Target, ferrous iron transport protein A from an Actinomycetota bacterium: MDLSGTVKNTEEIEEKTVNPGDNKNISAHDTDKHENLKIIIPLAHTKQGKKYRIENINGGHCMNLRLNSLGIVPGDIVKVIYQGYGGPMTLAVKGAKIALGRGIAHKIEVSEQNF

Starting design, a 72-residue minibinder: DEEEEEEEEDDEAYRNFMIAAEMLKAYKNNKDFLRMQVDDAEENLDEDKKEMSKKEFKGLKRYLRILKKLIQ

Predicted structure:
């Protein structure tokens, strides 16, 4: 079975513009916006020791399949074990440690995990 | 021991590449995952060469060499 078939149709540009555009509308009722903000950042920019929810993997079908097989799945929670200034980062995924190169980590989008 | 002090970048970044290579040895039977890591690093080589110190880039190259041997 072909994984991506006719790619011409999948170039959807509607990634909903995660631009900070909704930041501009906030000043009307800033009190209500604290809890509703969902900040999505690359995994490569996360903080060591914190937990994040996987939101999206922007690496194509093959990368998605391989990461999913390791437990890196949208909707799931991961913990950043090590995030240094250079070199690969380390995650804990379901109790196992996984080293990921920076390019891969940049293609994985996450959000802050609520309590 | 008579080690000279040097830039912090050399100690940390080079070490991180070696630690990651050692950790990834546990995945030697998952060639597809290892190949994904190699492909990612190679895709970014031009930019990394410009932005990394020479010591850090040396670590990256050794990391790639180790991973490629694991794939064989």
């Amino acid at each position: 079975m072909d994984l991506s078939g006719t790619v011409k149709n999948t170039e959807e540009i509607e990634e909903k513009t995660v631009n900070p555009g909704d930041n501009k509308n906030i000043s009307a009722h800033d009190t209500d916006k604290h809890e509703n903000l969902k900040i999505i950042i690359p995994l490569a920019h996360t903080k060591q020791g914190k937990k994040y929810r996987i939101e999206n993997i922007n690496g194509g079908h093959c990368m998605n399949l391989r990461l999913n097989s390791l437990g890196i799945v949208p909707g799931d929670i991961v913990k950043v074990i090590y995030q240094g200034y250079g070199g690969p980062m380390t995650l804990a995924v379901k109790g196992a440690k996984i080293a990921l190169g920076r390019g891969i980590a940049h293609k994985i989008e996450v959000s802050e995990q609520n309590f | 021991d008579e080690e000279e002090e040097e830039e912090e970048e050399d100690d940390e970044a080079y070490r991180n590449f070696m630690i990651a290579a050692e950790m990834l040895k546990a995945y030697k039977n998952n060639k597809d995952f290892l190949r994904m890591q190699v492909d990612d690093a190679e895709e970014n080589l031009d930019e990394d060469k410009k932005e990394m110190s020479k010591k850090e880039f040396k670590g990256l190259k050794r990391y790639l060499r180790i991973l490629k041997k694991l794939i064989q």

The target's site combined a helical face (M63, R66, L67, L70 and R102 to I104), strand residues (Y82, T90 and A96 to L100) and a loop from Y85 to P88. The binder's first helix lay along the loop and strands, while its second covered the helical face. All structures and changes in binding described here were computed, not measured. Each step was compared with the baseline, the best design up to that point.

## Step 1: positions 24 and 40

Introduced together, L to I at position 24 and D to N at position 40 severely compromised predicted affinity. In the baseline, L24 touched the target's A99, and D40 hydrogen-bonded to the backbone of G103 and I104. The variant could not be placed reliably on the target, so neither mutation could be singled out.

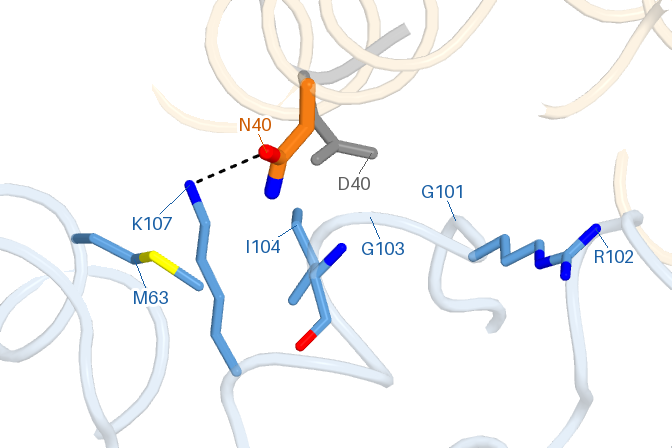
D to N at position 40 near the target's G101 to I104, with the old side chain gray, the new one orange and the target blue. Dashes in these pictures mark polar contacts in a single prediction; the text goes by what most predictions agree on, which may be fewer bonds.

## Step 2: positions 16 and 20

When the binder took on N to D at position 16 and A to M at position 20, the result was a large predicted loss of binding. N16 had hydrogen-bonded to the target's Y82 and G86 backbone, and A20 had rested against P88. No dependable binding arrangement emerged. Losing an amide donor or crowding P88 might have been responsible.

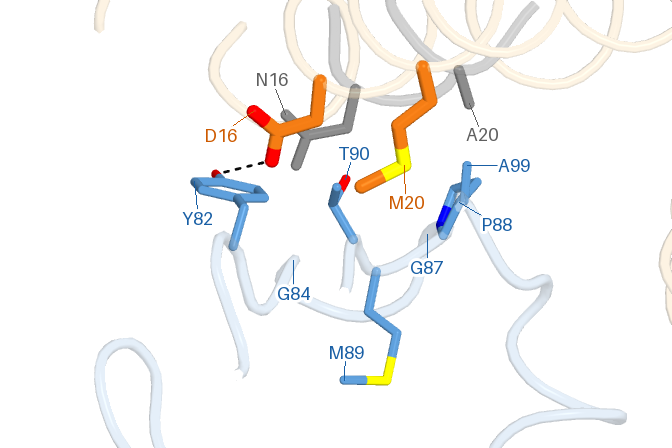
N to D at position 16 and A to M at position 20, with the target's Y82, G87 and P88.

## Step 3: position 17

With F to W at position 17, modelled engagement of the target intensified, and the variant became the baseline. Both rings lay against the target's G87 and P88, but the broader indole probably covered more of this surface, where glycine leaves the backbone exposed. Nearby, the binder's N16 moved its backbone-directed hydrogen bond from G86 to Y85, and A13 lost contact with G86.

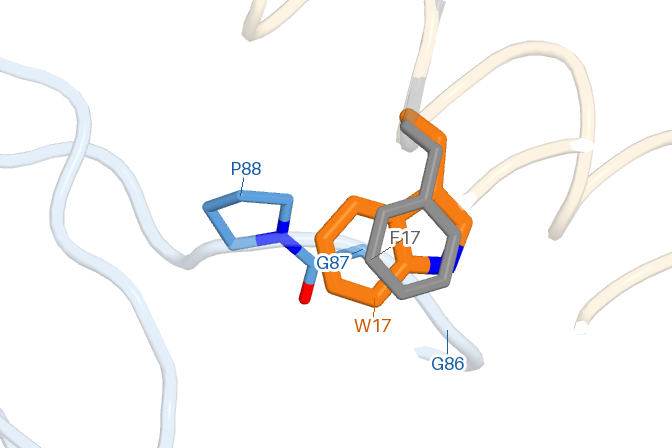
F to W at position 17, beside the target's G86, G87 and P88.

## Step 4: positions 27 and 33

Y to W at position 27 and F to Y at position 33 left the binder gripping less tightly in the prediction, and the baseline stood. W27 kept the contact with the target's L70 and the hydrogen bond to the K97 backbone, adding I98. Y33 retained L70 and I98 but traded L100 for a hydrogen bond to the A99 backbone. A hydroxyl may have suited this greasy patch poorly, though W27 could also have been responsible.

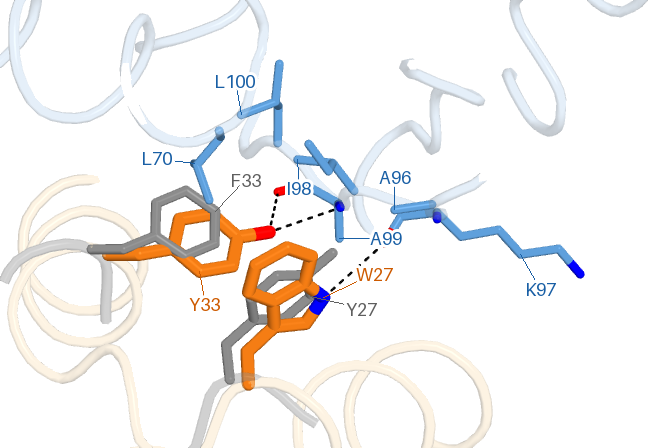
Y to W at position 27 and F to Y at position 33, with the target's L70 and A96 to L100.

## Step 5: positions 16 and 40

The binder was changed by N to Y at position 16 and D to N at position 40. What followed was a severe predicted impairment, with a different binding orientation. Y16 left the target's Y82 for G86 and G87, while N40 abandoned G103 and I104 for R66, S69 and L70. Backbone NH groups favor a carboxylate, so losing D40 plausibly removed an anchor, but its effect was not isolated.

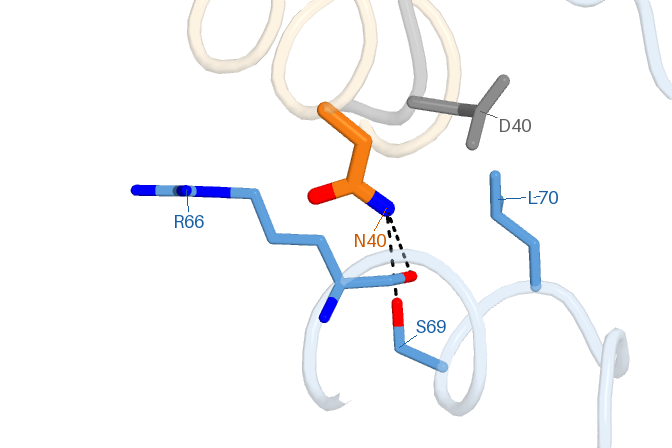
D to N at position 40 in superimposed binders, with the target's R66, S69 and L70.

## Step 6: positions 20 and 52

Following A to P at position 20 and M to F at position 52, predicted affinity decreased sharply. No credible complex was obtained. A20 had touched the target's P88, whereas M52, in a binder loop, had no stable partner. Proline disrupts helical hydrogen bonding, making it the likelier, though unproven, cause.

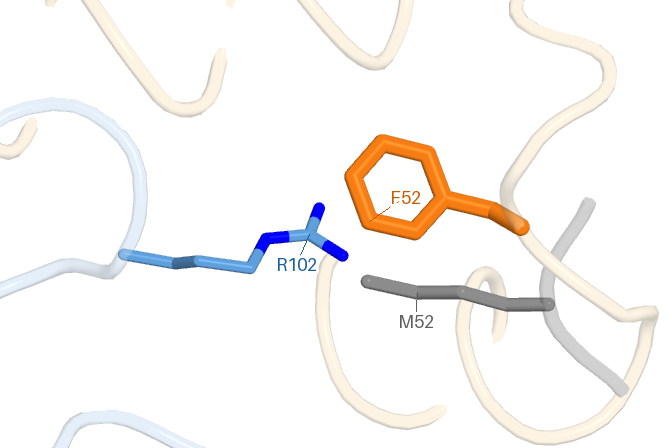
M to F at position 52, overlaid on the baseline complex near the target's R102.

## Step 7: position 23

Introduced alone, M to I at position 23 improved predicted affinity and was carried forward. Isoleucine kept methionine's contacts with the target's T90, K97 and A99 and added I98. Its branched, less flexible side chain probably fitted the strand surface more snugly. Hydrogen bonds from the binder's E12 to Y82 and from N16 to the G86 backbone also returned.

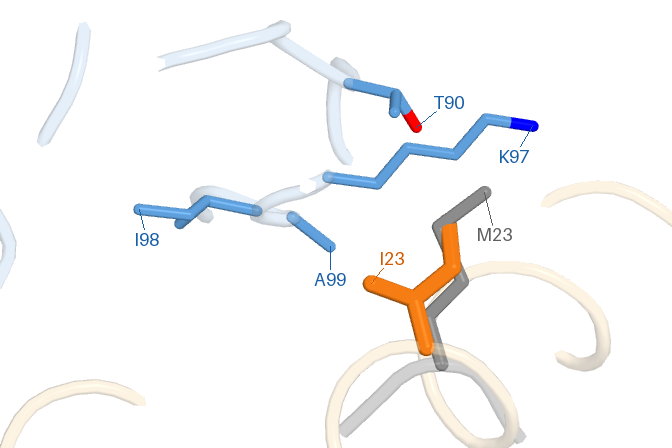
M to I at position 23, against the target's T90, K97, I98 and A99.

## Step 8: positions 20 and 51

Once the binder took on A to S at position 20 and E to S at position 51, computed binding improved, and both mutations entered the baseline. S20 touched the target's P88 just as alanine had, and neither residue at 51 made lasting contact. The binder's N16 exchanged its hydrogen bond to Y82 for one to the P88 backbone. These contacts did not establish which mutation helped.

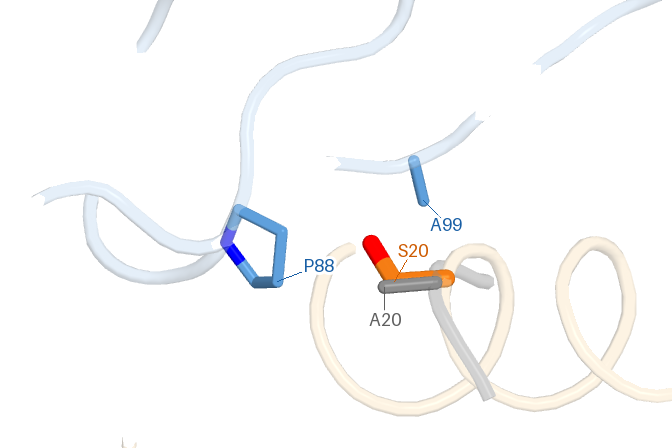
A to S at position 20, near the target's P88 and A99.

## Step 9: positions 33 and 56

With F to L at position 33 and E to A at position 56, modelled engagement waned greatly. L33 kept the target's L70 and picked up R66, but no longer reached I98 or L100. E56 had only grazed G86 and G87, and alanine lost even that. The binder shifted, separating its N16 from the G86 and P88 backbone and its I23 from T90.

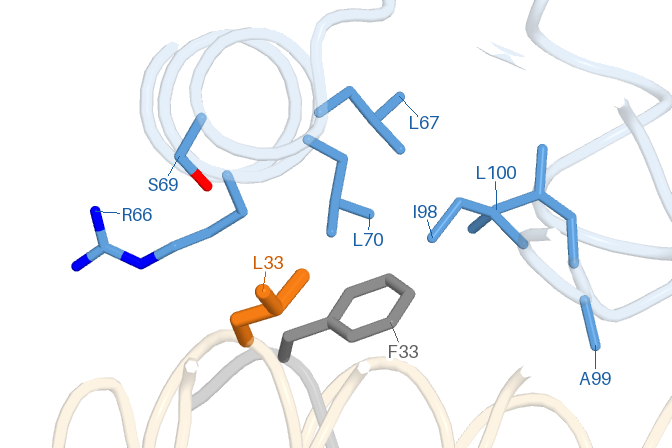
F to L at position 33, among the target's R66, L70, I98 and L100.

## Step 10: position 33

F to M at position 33 was predicted to leave the binder holding far less tightly. Of phenylalanine's partners on the target, methionine kept only L70, and the binder again slipped, with the same losses at N16 and I23. This lone mutation suggested that hydrophobicity was not enough: a flat ring seemed necessary to bridge from L70 to I98 and L100.

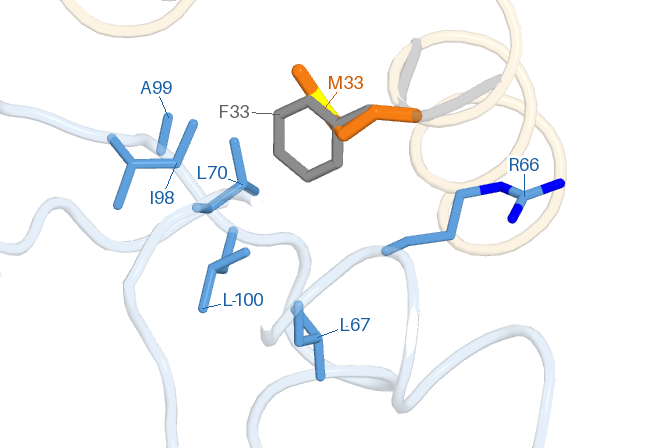
F to M at position 33, with the target's L70, I98 and L100.

## Step 11: position 5

The binder was altered by E to T at position 5, with essentially no net effect on predicted binding. Neither side chain, early in the first helix, made steady contact with the target. The mutation was not kept.

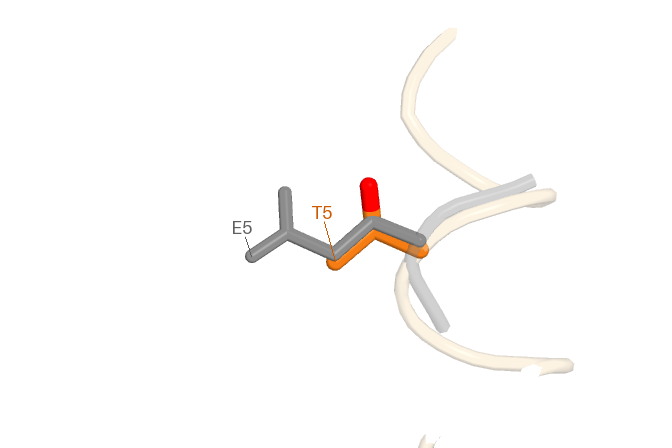
E to T at position 5, with no target residue close enough to draw.

## Step 12: position 69

After K to R at position 69, computed affinity was roughly maintained, and the baseline stayed. The mutation preserved a positive charge in the third helix, and neither residue engaged the target.

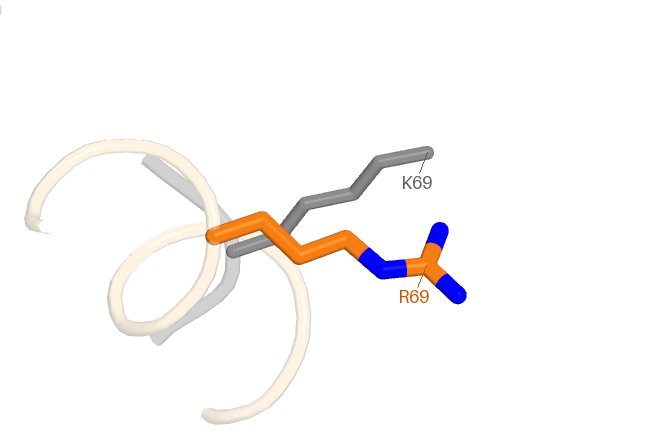
K to R at position 69, with no target residue within drawing range.

## Step 13: positions 32 and 33

Together, D to G at position 32 and F to L at position 33 badly compromised predicted affinity. D32 had leaned on the target's R66, which glycine scarcely reached, and L33 again gave up I98 and L100. The binder shifted, its W17 leaving G87 and meeting Y82. Losing the ring at 33 could have sufficed, although glycine may also have loosened the helix.

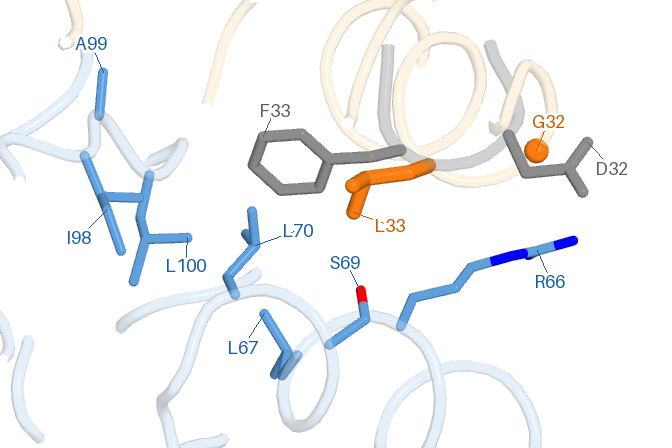
F to L at position 33 and D to G at position 32, near the target's R66, L70, I98 and L100.

## Step 14: positions 17 and 20

Giving the binder W to Q at position 17 and S to F at position 20 brought a large predicted loss of binding. Q17 lost the target's G87 and only brushed P88. F20 reached beyond P88 to Y82, M89 and A99, yet the binder's N16 lost its hydrogen bonds to the loop. The extra bulk may have displaced that loop contact, or the missing indole may have mattered more.

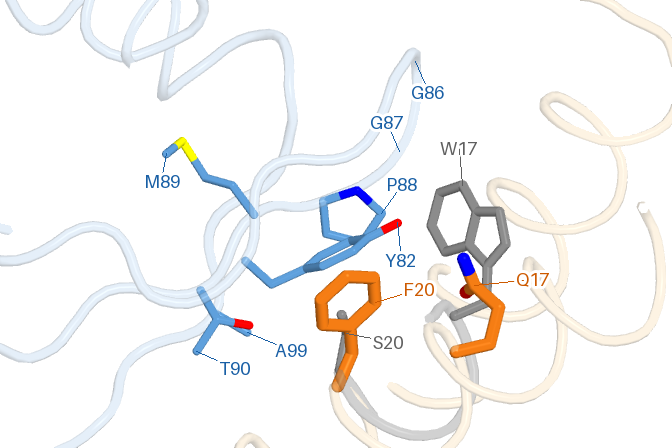
S to F at position 20 and W to Q at position 17, with the target's Y82, G87, P88, M89 and A99.

## Step 15: position 9

With E to F at position 9, modelled engagement persisted almost unchanged, and the mutation was set aside. Phenylalanine met the target's Y85, where glutamate had no regular partner. A contact at the rim apparently added little.

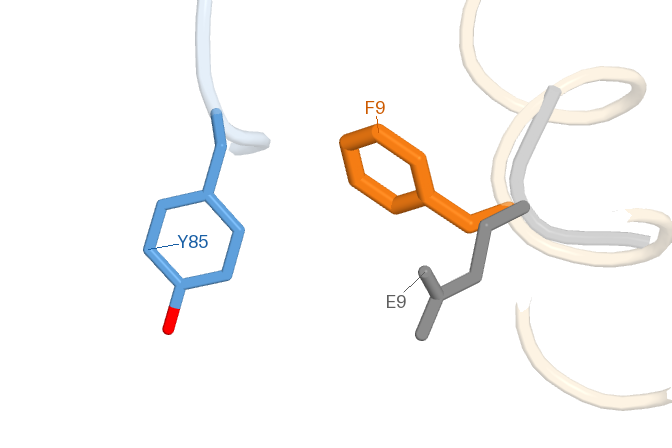
E to F at position 9, beside the target's Y85.

## Step 16: position 23

I to A at position 23 left the binder with a much weaker predicted hold. Alanine lost contact with the target's T90, K97, I98 and A99. A methyl group was evidently too short to reach the strands that methionine and isoleucine had both touched.

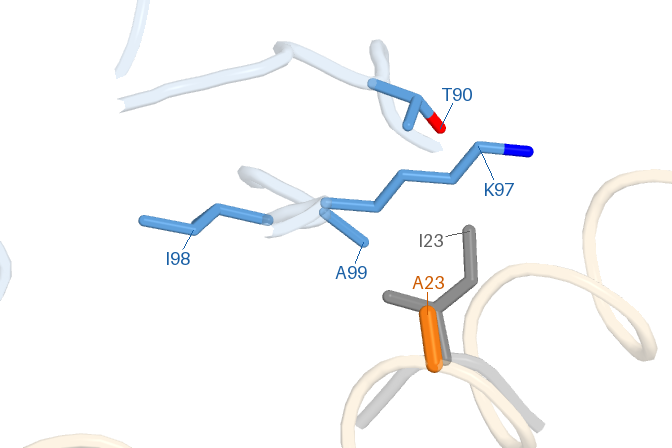
I to A at position 23, with the target's T90, K97, I98 and A99.

## Step 17: position 37

The binder was changed by Q to I at position 37, with little net effect on computed binding, so glutamine stayed. Hydrogen bonds to the target's A99 and G101 backbone gave way to contact with L100, while the binder's F33 lost I98 and N16 lost its bond to G86. Hydrophobic packing perhaps offset these losses.

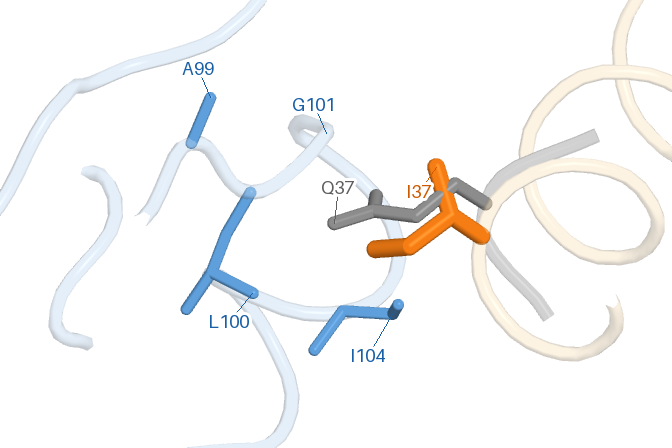
Q to I at position 37, near the target's A99, L100 and G101.

## Step 18: positions 13 and 37

Following A to Y at position 13 and Q to Y at position 37, predicted affinity fell steeply, and no trustworthy placement was found. A13 had just skimmed the target's Y85. Since isoleucine was tolerated at 37, excess bulk at either position seemed a likelier cause than losing glutamine's hydrogen bonds.

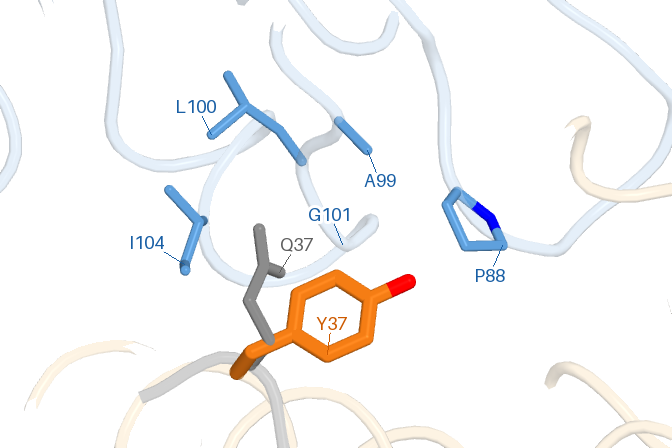
Q to Y at position 37, with the target's A99, L100, G101 and I104.

## What the target favored

The best design came from step 8 and carried W17, S20, I23 and S51. It was predicted to bind far better than the starting design, with a confidently modelled interface.

Final sequence: DEEEEEEEEDDEAYRNWMISAEILKAYKNNKDFLRMQVDDAEENLDEDKKSMSKKEFKGLKRYLRILKKLIQ

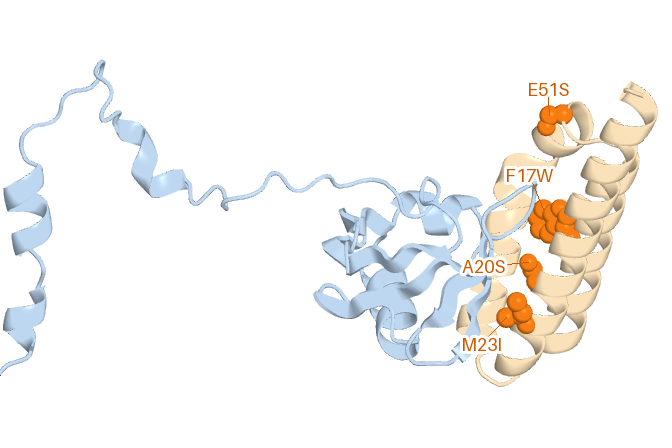
The final complex, with the target pale blue, the binder pale orange and side chains that differ from the start as orange spheres.

The predictions favored a broad aromatic at binder position 17 over the target's G87 and P88, isoleucine at 23 against the strands, and phenylalanine at 33 spanning L70, I98 and L100. Position 37 accepted either glutamine's hydrogen bonds or isoleucine's packing.

Evidence from paired mutations was less certain, but supported a small residue at 20, asparagine at 16 for the loop backbone, and aspartate at 40 for the G103 and I104 backbone. L24, Y27 and D32 also lined the interface, as did M36 and Y63, which were never varied.

The predictions argued against shrinking 23 or replacing the ring at 33 and, more tentatively, against proline at 20 or bulky residues at 13, 20 and 37. The peripheral mutations at 5, 9 and 69 offered no clear predicted gain.